Reading the interface between a nanobody and a TfoX family protein

The starting design is a 114-residue nanobody, modelled against a largely helical patch on a TfoX family protein from Neisseriales. The target sequence may be just one domain of that protein. Nothing here is measured: structures and binding effects alike are computational predictions.

Target: MSRDNGFKEYILNDVLVHLGNIRARAMFSGYGIYWHDAFVALIAEGELYAKANADLKVKYSALGCHPFSYAKSDGKITEMNYMSVDEASLEDPRMIKARFEEALDVALQAPKKPSRKINKKPKLK

Starting nanobody: DVQLQESGGGLVQAGGSLRLSCAASGSISSFYPMGWWRQAPGKEREFVARIYNNGRTYLADSVKGRFTISIDSAENTLALQMNRLKPEDTAVYYCFAYLRRRYWGQGTQVTVSS

Here is the predicted structure of the unmutated complex.
């Protein structure tokens, strides 16, 4: 297991330098990034990924970003709720802050296991 | 401290090519990432290209398909190959490199005449 410590330092100390309350933790072969104590982003395989709900996945896919994913046993690809950060954002403090604000909003609004509410389904009527 | 020195700038006609080089005072493999920015008169510095130590590259949309960024380990240099140059590519081009902080070169002038 190896981590790209140089990329992590670049992200934390150059790209994100203007954001307060950023922390990183080692995770397997990458890093998890916390902003205001919420897990908002991760670094894997030399790329930065930010937390994204379904709407943000559509938005960033249209901009050429891709989801963080990994292969399960049997070769099936599992897609996570994180989208790569566009390279233009890495060069602009205003853009990266806005991207991280979107990720923070997702992290603060989404409980980890939403329960499906019992309701009147059409077949019960 | 790290010193970066650009070379290869000059005057070229539109449609022409130039190759910029950036020499570093330390081993170029120690920097992550390296790249190029440019600044036209009266404008803010603009991102051009970045290369990571795993070989992955990114170019700004305005130069994609025309410019190529590479590292020459044998020459210990970062290069920017600029093809199909346009007058709007006229700028001072700056090399940058990251090693615990961002370092900048002094810049080299590229002028593209119509």
């Amino acid at each position: 297991m190896s981590r790209d410590n140089g990329f992590k330092e670049y992200i934390l100390n150059d790209v994100l330098v203007h954001l307060g309350n950023i922390r990183a933790r080692a995770m397997f072969s990458g890093y998890g990034i916390y902003w205001h104590d919420a897990f908002v982003a991760l670094i894997a395989e030399g790329e930065l990924y930010a937390k994204a709900n379904a709407d943000l996945k559509v938005k960033y896919s249209a901009l050429g970003c891709h989801p963080f994913s990994y292969a399960k046993s049997d070769g099936k690809i599992t897609e996570m709720n994180y989208m790569s950060v566009d390279e233009a954002s890495l060069e602009d403090p205003r853009m990266i802050k806005a991207r991280f604000e979107e990720a923070l909003d997702v992290a603060l609004q989404a409980p980890k296991k939403p329960s499906r509410k019992i309701n009147k389904k059409p077949k019960l009527k | 401290d790290v010193q970066l020195q650009e070379s290869g700038g000059g005057l070229v006609q539109a449609g022409g090519s130039l190759r910029l080089s950036c020499a570093a005072s330390g081993s170029i493999s120690s920097f992550y990432p390296m790249g190029w920015w440019r600044q036209a008169p009266g404008k803010e510095r603009e991102f051009v290209a970045r290369i990571y130590n795993n070989g992955r590259t990114y170019l700004a949309d305005s130069v994609k398909g025309r410019f190529t960024i590479s590292i020459d380990s044998a020459e210990n240099t970062l290069a920017l190959q600029m093809n199909r140059l346009k007058p709007e590519d006229t700028a001072v081009y700056y090399c940058f490199a990251y090693l615990r902080r961002r370092y900048w070169g002094q810049g080299t002038q590229v002028t593209v005449s119509s």

Numbering runs sequentially along each chain and follows no antibody scheme. The binder's CDR1 lies against the target's N-terminal helix, with Tyr32 on the target's Gly6 and Phe7 and Pro33 on its Tyr10. From CDR3, Tyr98 lies along the target's Glu9, Tyr10 and Asp14, and Arg102 pairs with that aspartate. The CDR2 residues Arg50, Tyr52, Arg56 and Tyr58 gather around the target's Glu87, while framework Trp37 and Phe47 rest on its Glu91.

Each mutant carries one replacement in the binder and is compared with the template, meaning the best design so far.

1. Q: What happens to binding in the R56Y mutant? A: It likely goes down, and the starting design remains the template. In CDR2, Arg56 forms a salt bridge with the target's Glu87 and a hydrogen bond to the backbone of its Gly46. The mutant cannot be placed on the target with confidence, so its contacts are unknown, but a neutral tyrosine cannot supply that salt bridge.

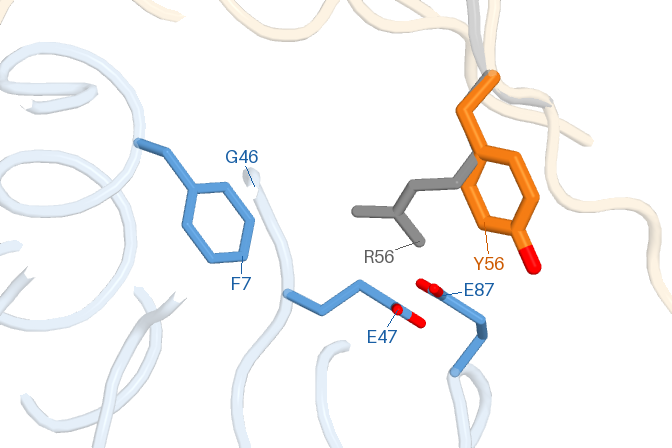
R56Y is overlaid on the template's pose, with the old side chain gray, the new one orange, and the target's Phe7, Gly46, Glu47 and Glu87 blue. Only one of the repeated predictions is pictured each time, with dashes for its possible hydrogen bonds; the text counts only contacts that most of the models share.

2. Q: What's the verdict on Y52F? A: Very favourable: predicted binding improves greatly, and this mutant becomes the template. Tyr52, in CDR2, leans on the target's Phe7 and hydrogen bonds to its Glu87. Phenylalanine gives up that bond but contacts both Phe7 and Tyr10 of the target. Without a hydroxyl to satisfy, the ring may settle more easily against these aromatic neighbours.

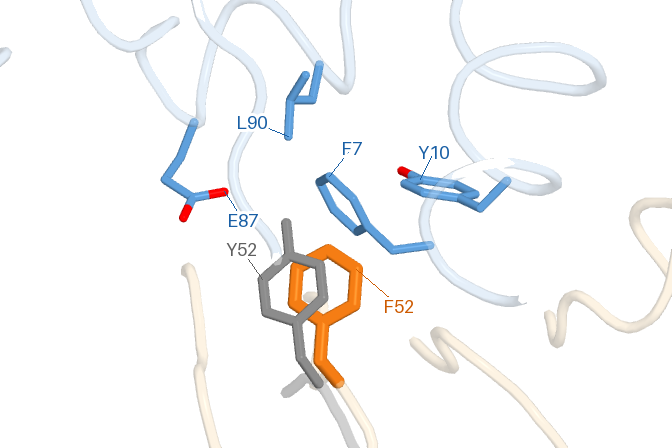
Y52F is shown with the target's Phe7, Tyr10, Glu87 and Leu90.

3. Q: Does R56H sacrifice binding strength? A: Yes, the prediction is that strength is sacrificed, so the template keeps Arg56. Where arginine reaches the target's Glu87 and Gly46 backbone, histidine makes no lasting contact. It is shorter and mostly uncharged at neutral pH, which probably leaves it unable to serve either partner.

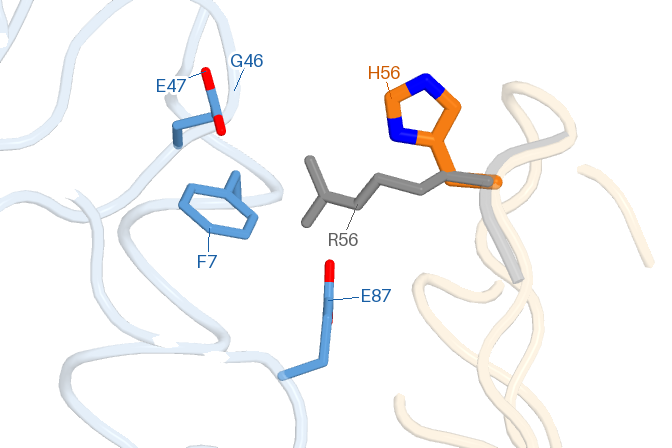
R56H is shown with the target's Phe7, Gly46, Glu47 and Glu87.

4. Q: Can we say whether R102H raises binding? A: It doesn't; it lowers predicted binding sharply, and the template stands. Arg102, in CDR3, makes a salt bridge with the target's Asp14. With histidine there, the model finds no reliable arrangement of the complex. Losing a long, dependably positive partner for the aspartate is a plausible cause.

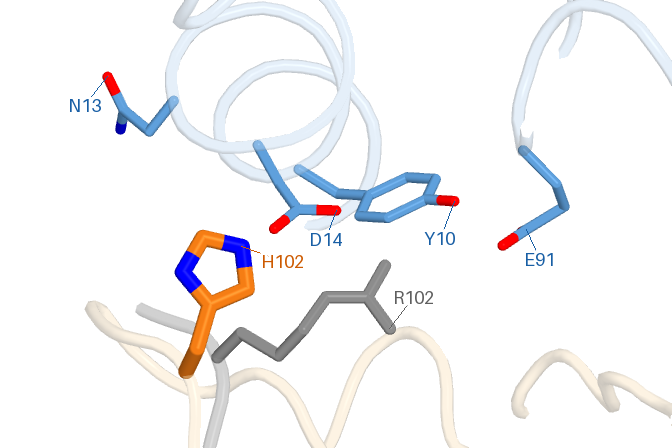
R102H is overlaid on the template's pose beside the target's Tyr10, Asn13, Asp14 and Glu91.

5. Q: Could R56K cost the binder some of its grip on the target? A: Yes, the modelled grip loosens, and Arg56 stays. Lysine keeps the salt bridge to the target's Glu87 and adds one to its Glu47, but loses the hydrogen bond to the Gly46 backbone. Charge alone seems insufficient here. Arginine's broad guanidinium group may matter because it can engage the acid and the backbone together.

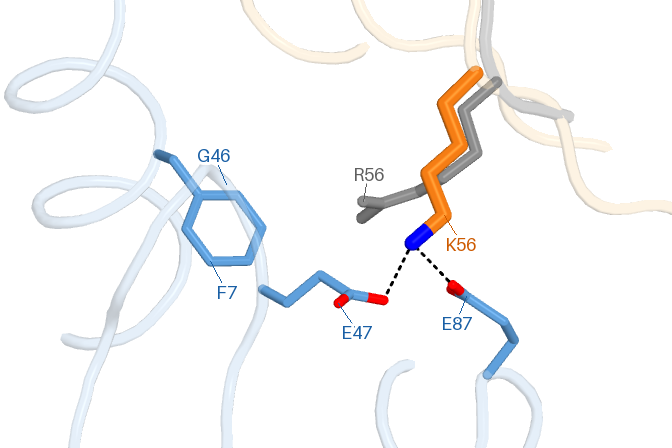
R56K is shown with the target's Phe7, Gly46, Glu47 and Glu87.

6. Q: What happens to binding with P33A? A: It likely goes up, and Ala33 joins the template. Proline and alanine both touch the target's Tyr10 from this CDR1 position, so the visible gains lie elsewhere. The binder's Tyr32 now reaches Tyr10 too, its Tyr98 meets the target's Asn13, and its framework Glu44 forms a salt bridge with the target's Arg94. Removing proline's rigid ring may let the binder seat a little differently.

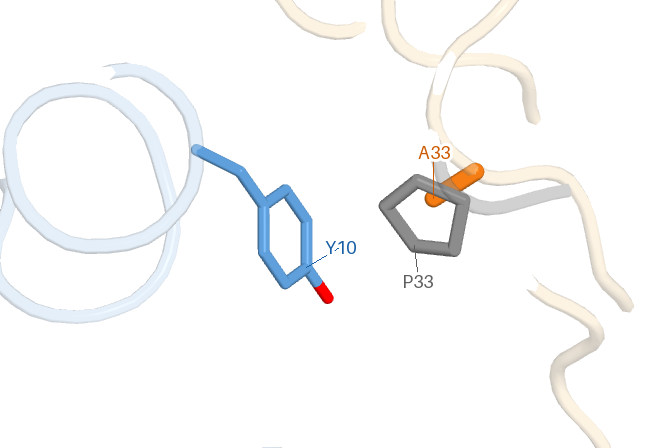
P33A is shown with the target's Tyr10.

7. Q: How should we judge Y32F? A: Favourable: computed binding improves, and Phe32 is carried forward. Both rings lie against the target's Gly6, Phe7 and Tyr10, so the contacts do not explain the gain. In the starting design, this CDR1 tyrosine hydrogen bonds to the target's Asp4, but that bond is already absent from the template. The hydroxyl may therefore have little left to offer.

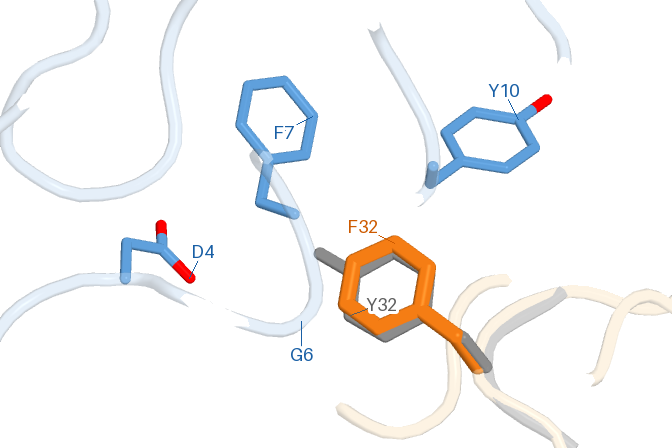
Y32F is shown with the target's Asp4, Gly6, Phe7 and Tyr10.

8. Q: Does R102N give up binding strength? A: Yes, a great deal of predicted strength is lost, and the template keeps Arg102. The model cannot settle on a position for this mutant. Asparagine can donate hydrogen bonds, but it is short and neutral and cannot reproduce arginine's salt bridge to the target's Asp14. As with histidine, polarity alone appears inadequate.

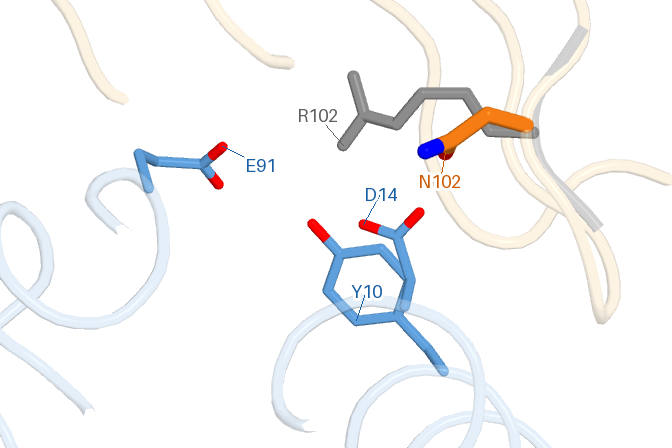
R102N is overlaid on the template's pose beside the target's Tyr10, Asp14 and Glu91.

9. Q: Does F32L raise binding? A: It doesn't; it is expected to lower it greatly, so Phe32 stays. Leucine still touches the target's Gly6 and Tyr10 but no longer its Phe7. The binder's Tyr98 also loses its packing and hydrogen bond with the target's Asn13, and a new salt bridge from the binder's Arg56 to the target's Glu47 does not compensate. A flat aromatic ring apparently covers this stretch of helix better than a branched aliphatic chain.

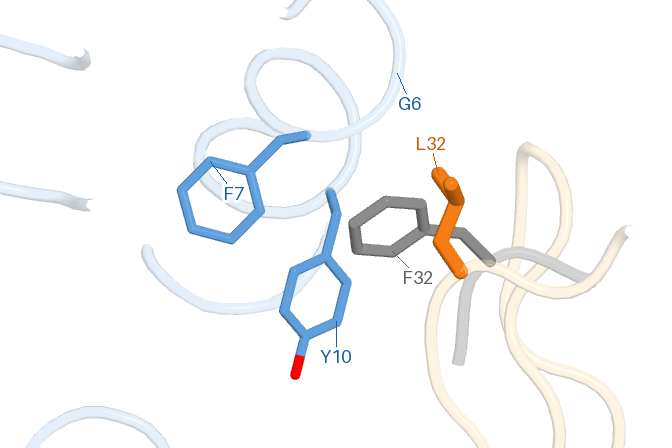
F32L is shown with the target's Gly6, Phe7 and Tyr10.

10. Q: Could A33W cost the binder some grip? A: Yes, the predicted grip loosens severely, and the template is unchanged. Ala33 sits directly against the target's Tyr10, whereas the tryptophan mutant yields no trustworthy binding geometry. Since proline fits and alanine does better, the likely reading is a tight space with no room for an indole.

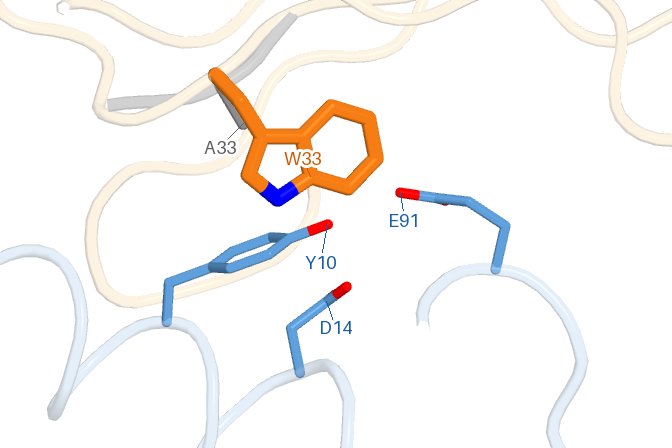
A33W is overlaid on the template's pose beside the target's Tyr10, Asp14 and Glu91.

11. Q: What becomes of binding in the Y98F mutant? A: It likely goes up, and Phe98 enters the template. In CDR3, Tyr98 lies against the target's Tyr10, Asn13 and Asp14, hydrogen bonding to Asn13 and the Glu9 backbone. Phenylalanine drops those bonds but packs against all four residues, and the backbone of the binder's Arg100 gains a hydrogen bond to Asn13. The broader packing and the substitute bond may together outweigh what is lost.

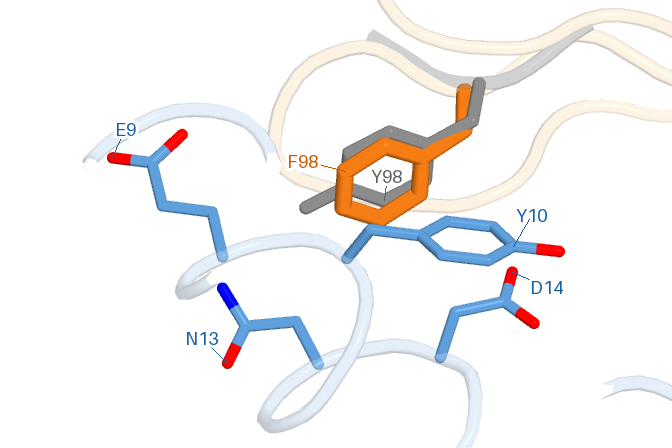
Y98F is shown with the target's Glu9, Tyr10, Asn13 and Asp14.

12. Q: What's the verdict on R50N? A: Strongly unfavourable, with much weaker predicted binding, so Arg50 is retained. In the template, this CDR2 arginine forms salt bridges with the target's Glu87 and Glu91 and also rests against Glu91. The mutant's placement is too uncertain to read contacts from. Asparagine presumably lacks both the reach and the charge to link two acids a helical turn apart.

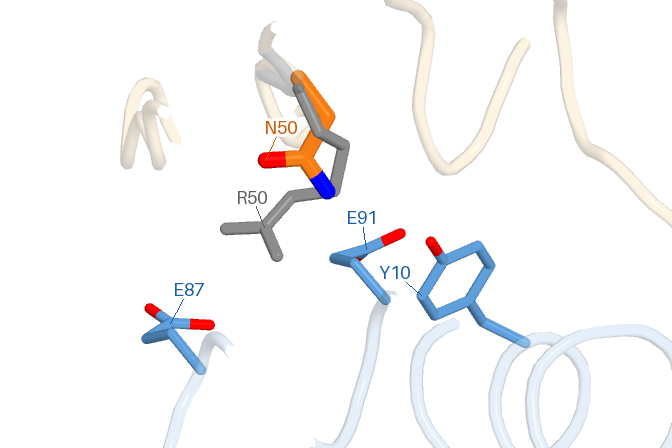
R50N is overlaid on the template's pose beside the target's Tyr10, Glu87 and Glu91.

13. Q: Is binding strength sacrificed in F52R? A: Yes, heavily so in the model, and Phe52 stays. Arginine keeps contact with the target's Phe7 but not its Tyr10. The binder's Ala33 also loses Tyr10, and its Arg56 loses the bond to the target's Gly46 backbone, although its Arg50 gains a hydrogen bond to Tyr10. Even with acids nearby, this position seems to need a nonpolar ring, and a charged chain appears to unsettle its neighbours.

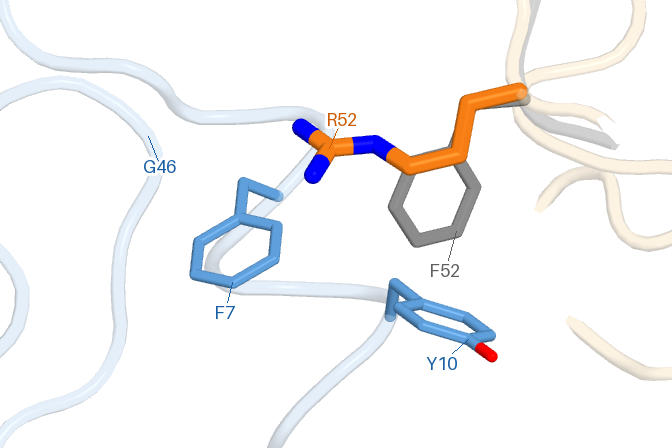
F52R is shown with the target's Phe7, Tyr10 and Gly46.

14. Q: Would you say R102K raises binding? A: It doesn't; predicted binding is about flat, and the template keeps arginine. Lysine preserves the salt bridge with the target's Asp14 and also packs against that residue. Set beside histidine and asparagine, this suggests that position 102 needs a positive charge on a long side chain. Unlike at position 56, either of the two long basic residues will serve.

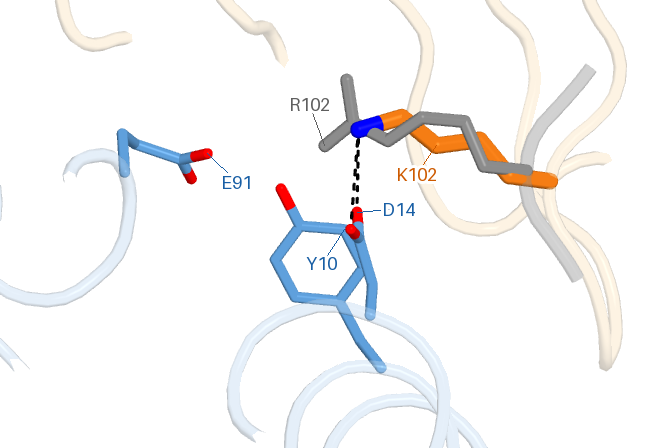
R102K is shown with the target's Tyr10, Asp14 and Glu91.

15. Q: Could F52Y cost the binder some of its hold? A: Yes, the computed hold weakens drastically, and Phe52 remains. Restoring the original tyrosine trades a ring set against the target's Phe7 and Tyr10 for a complex the model cannot confidently assemble. The starting design accommodates tyrosine, so the surrounding replacements may have left less room for a hydroxyl. In both settings, phenylalanine is strongly preferred.

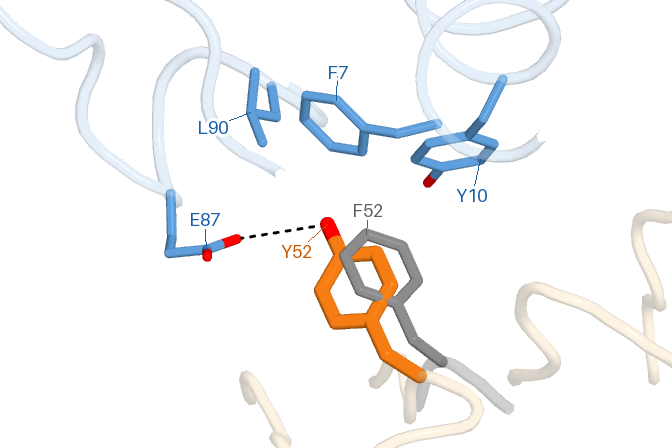
F52Y is shown with the target's Phe7, Tyr10, Glu87 and Leu90.

16. Q: What happens to binding with R50Y? A: It likely goes far down, and the template stands. No dependable pose emerges for the mutant. Tyrosine offers bulk and a hydrogen bond donor, but cannot replace arginine's salt bridges to the target's Glu87 and Glu91. Since small asparagine and large tyrosine both fare badly, the missing charge is the likeliest common cause.

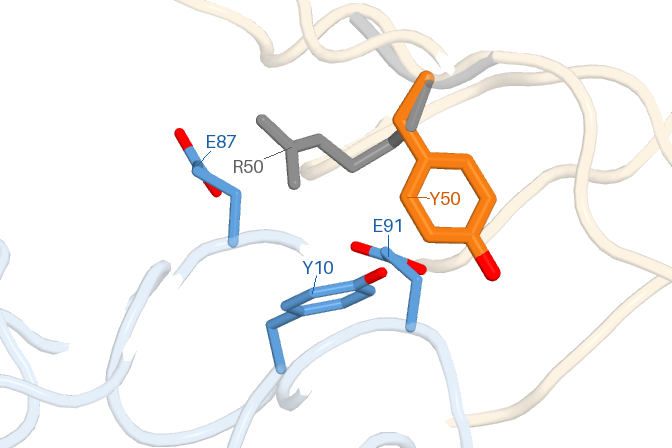
R50Y is overlaid on the template's pose beside the target's Tyr10, Glu87 and Glu91.

The best design overall is mutant 11, which combines Y52F, P33A, Y32F and Y98F. It is predicted to bind far better than the starting design, and its interface is modelled with confidence.

Final nanobody: DVQLQESGGGLVQAGGSLRLSCAASGSISSFFAMGWWRQAPGKEREFVARIFNNGRTYLADSVKGRFTISIDSAENTLALQMNRLKPEDTAVYYCFAFLRRRYWGQGTQVTVSS

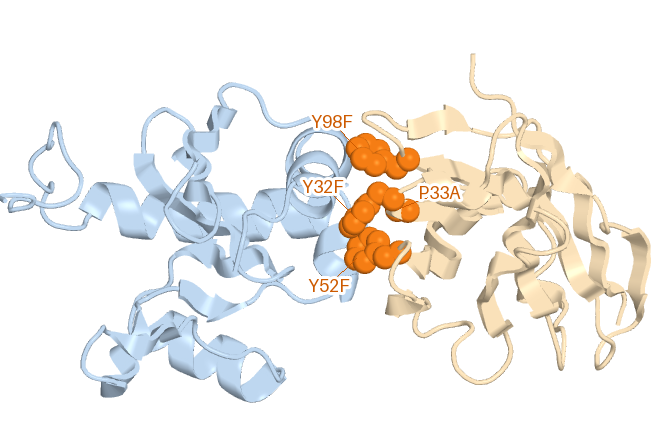
The final complex shows the target in pale blue and the binder in pale orange, with side chains that differ from the start as orange spheres.

So what does this target want from a binder? Along its N-terminal helix, the predictions favour nonpolar aromatic rings: binder Phe32 over the target's Gly6, Phe7 and Tyr10, Phe52 against Phe7 and Tyr10, and Phe98 along Glu9, Tyr10, Asn13 and Asp14. Phenylalanine outdoes tyrosine at all three positions, even where that costs hydrogen bonds. Binder position 33, close against the target's Tyr10, does best with a small alanine.

Around those rings, the predictions favour long, positive side chains facing the target's acids. Binder Arg50 spans Glu87 and Glu91, Arg56 links Glu87 with the Gly46 backbone, and either arginine or lysine at 102 pairs with Asp14. The binder's Glu44, Phe47, Tyr58 and Arg100 backbone also contribute contacts, though their importance is untested.

The changes to avoid, on these predictions, are removing the charge at 50, 56 or 102, swapping Arg56 for lysine, crowding position 33, trading the ring at 32 for leucine, and placing a hydroxyl or a positive charge at 52.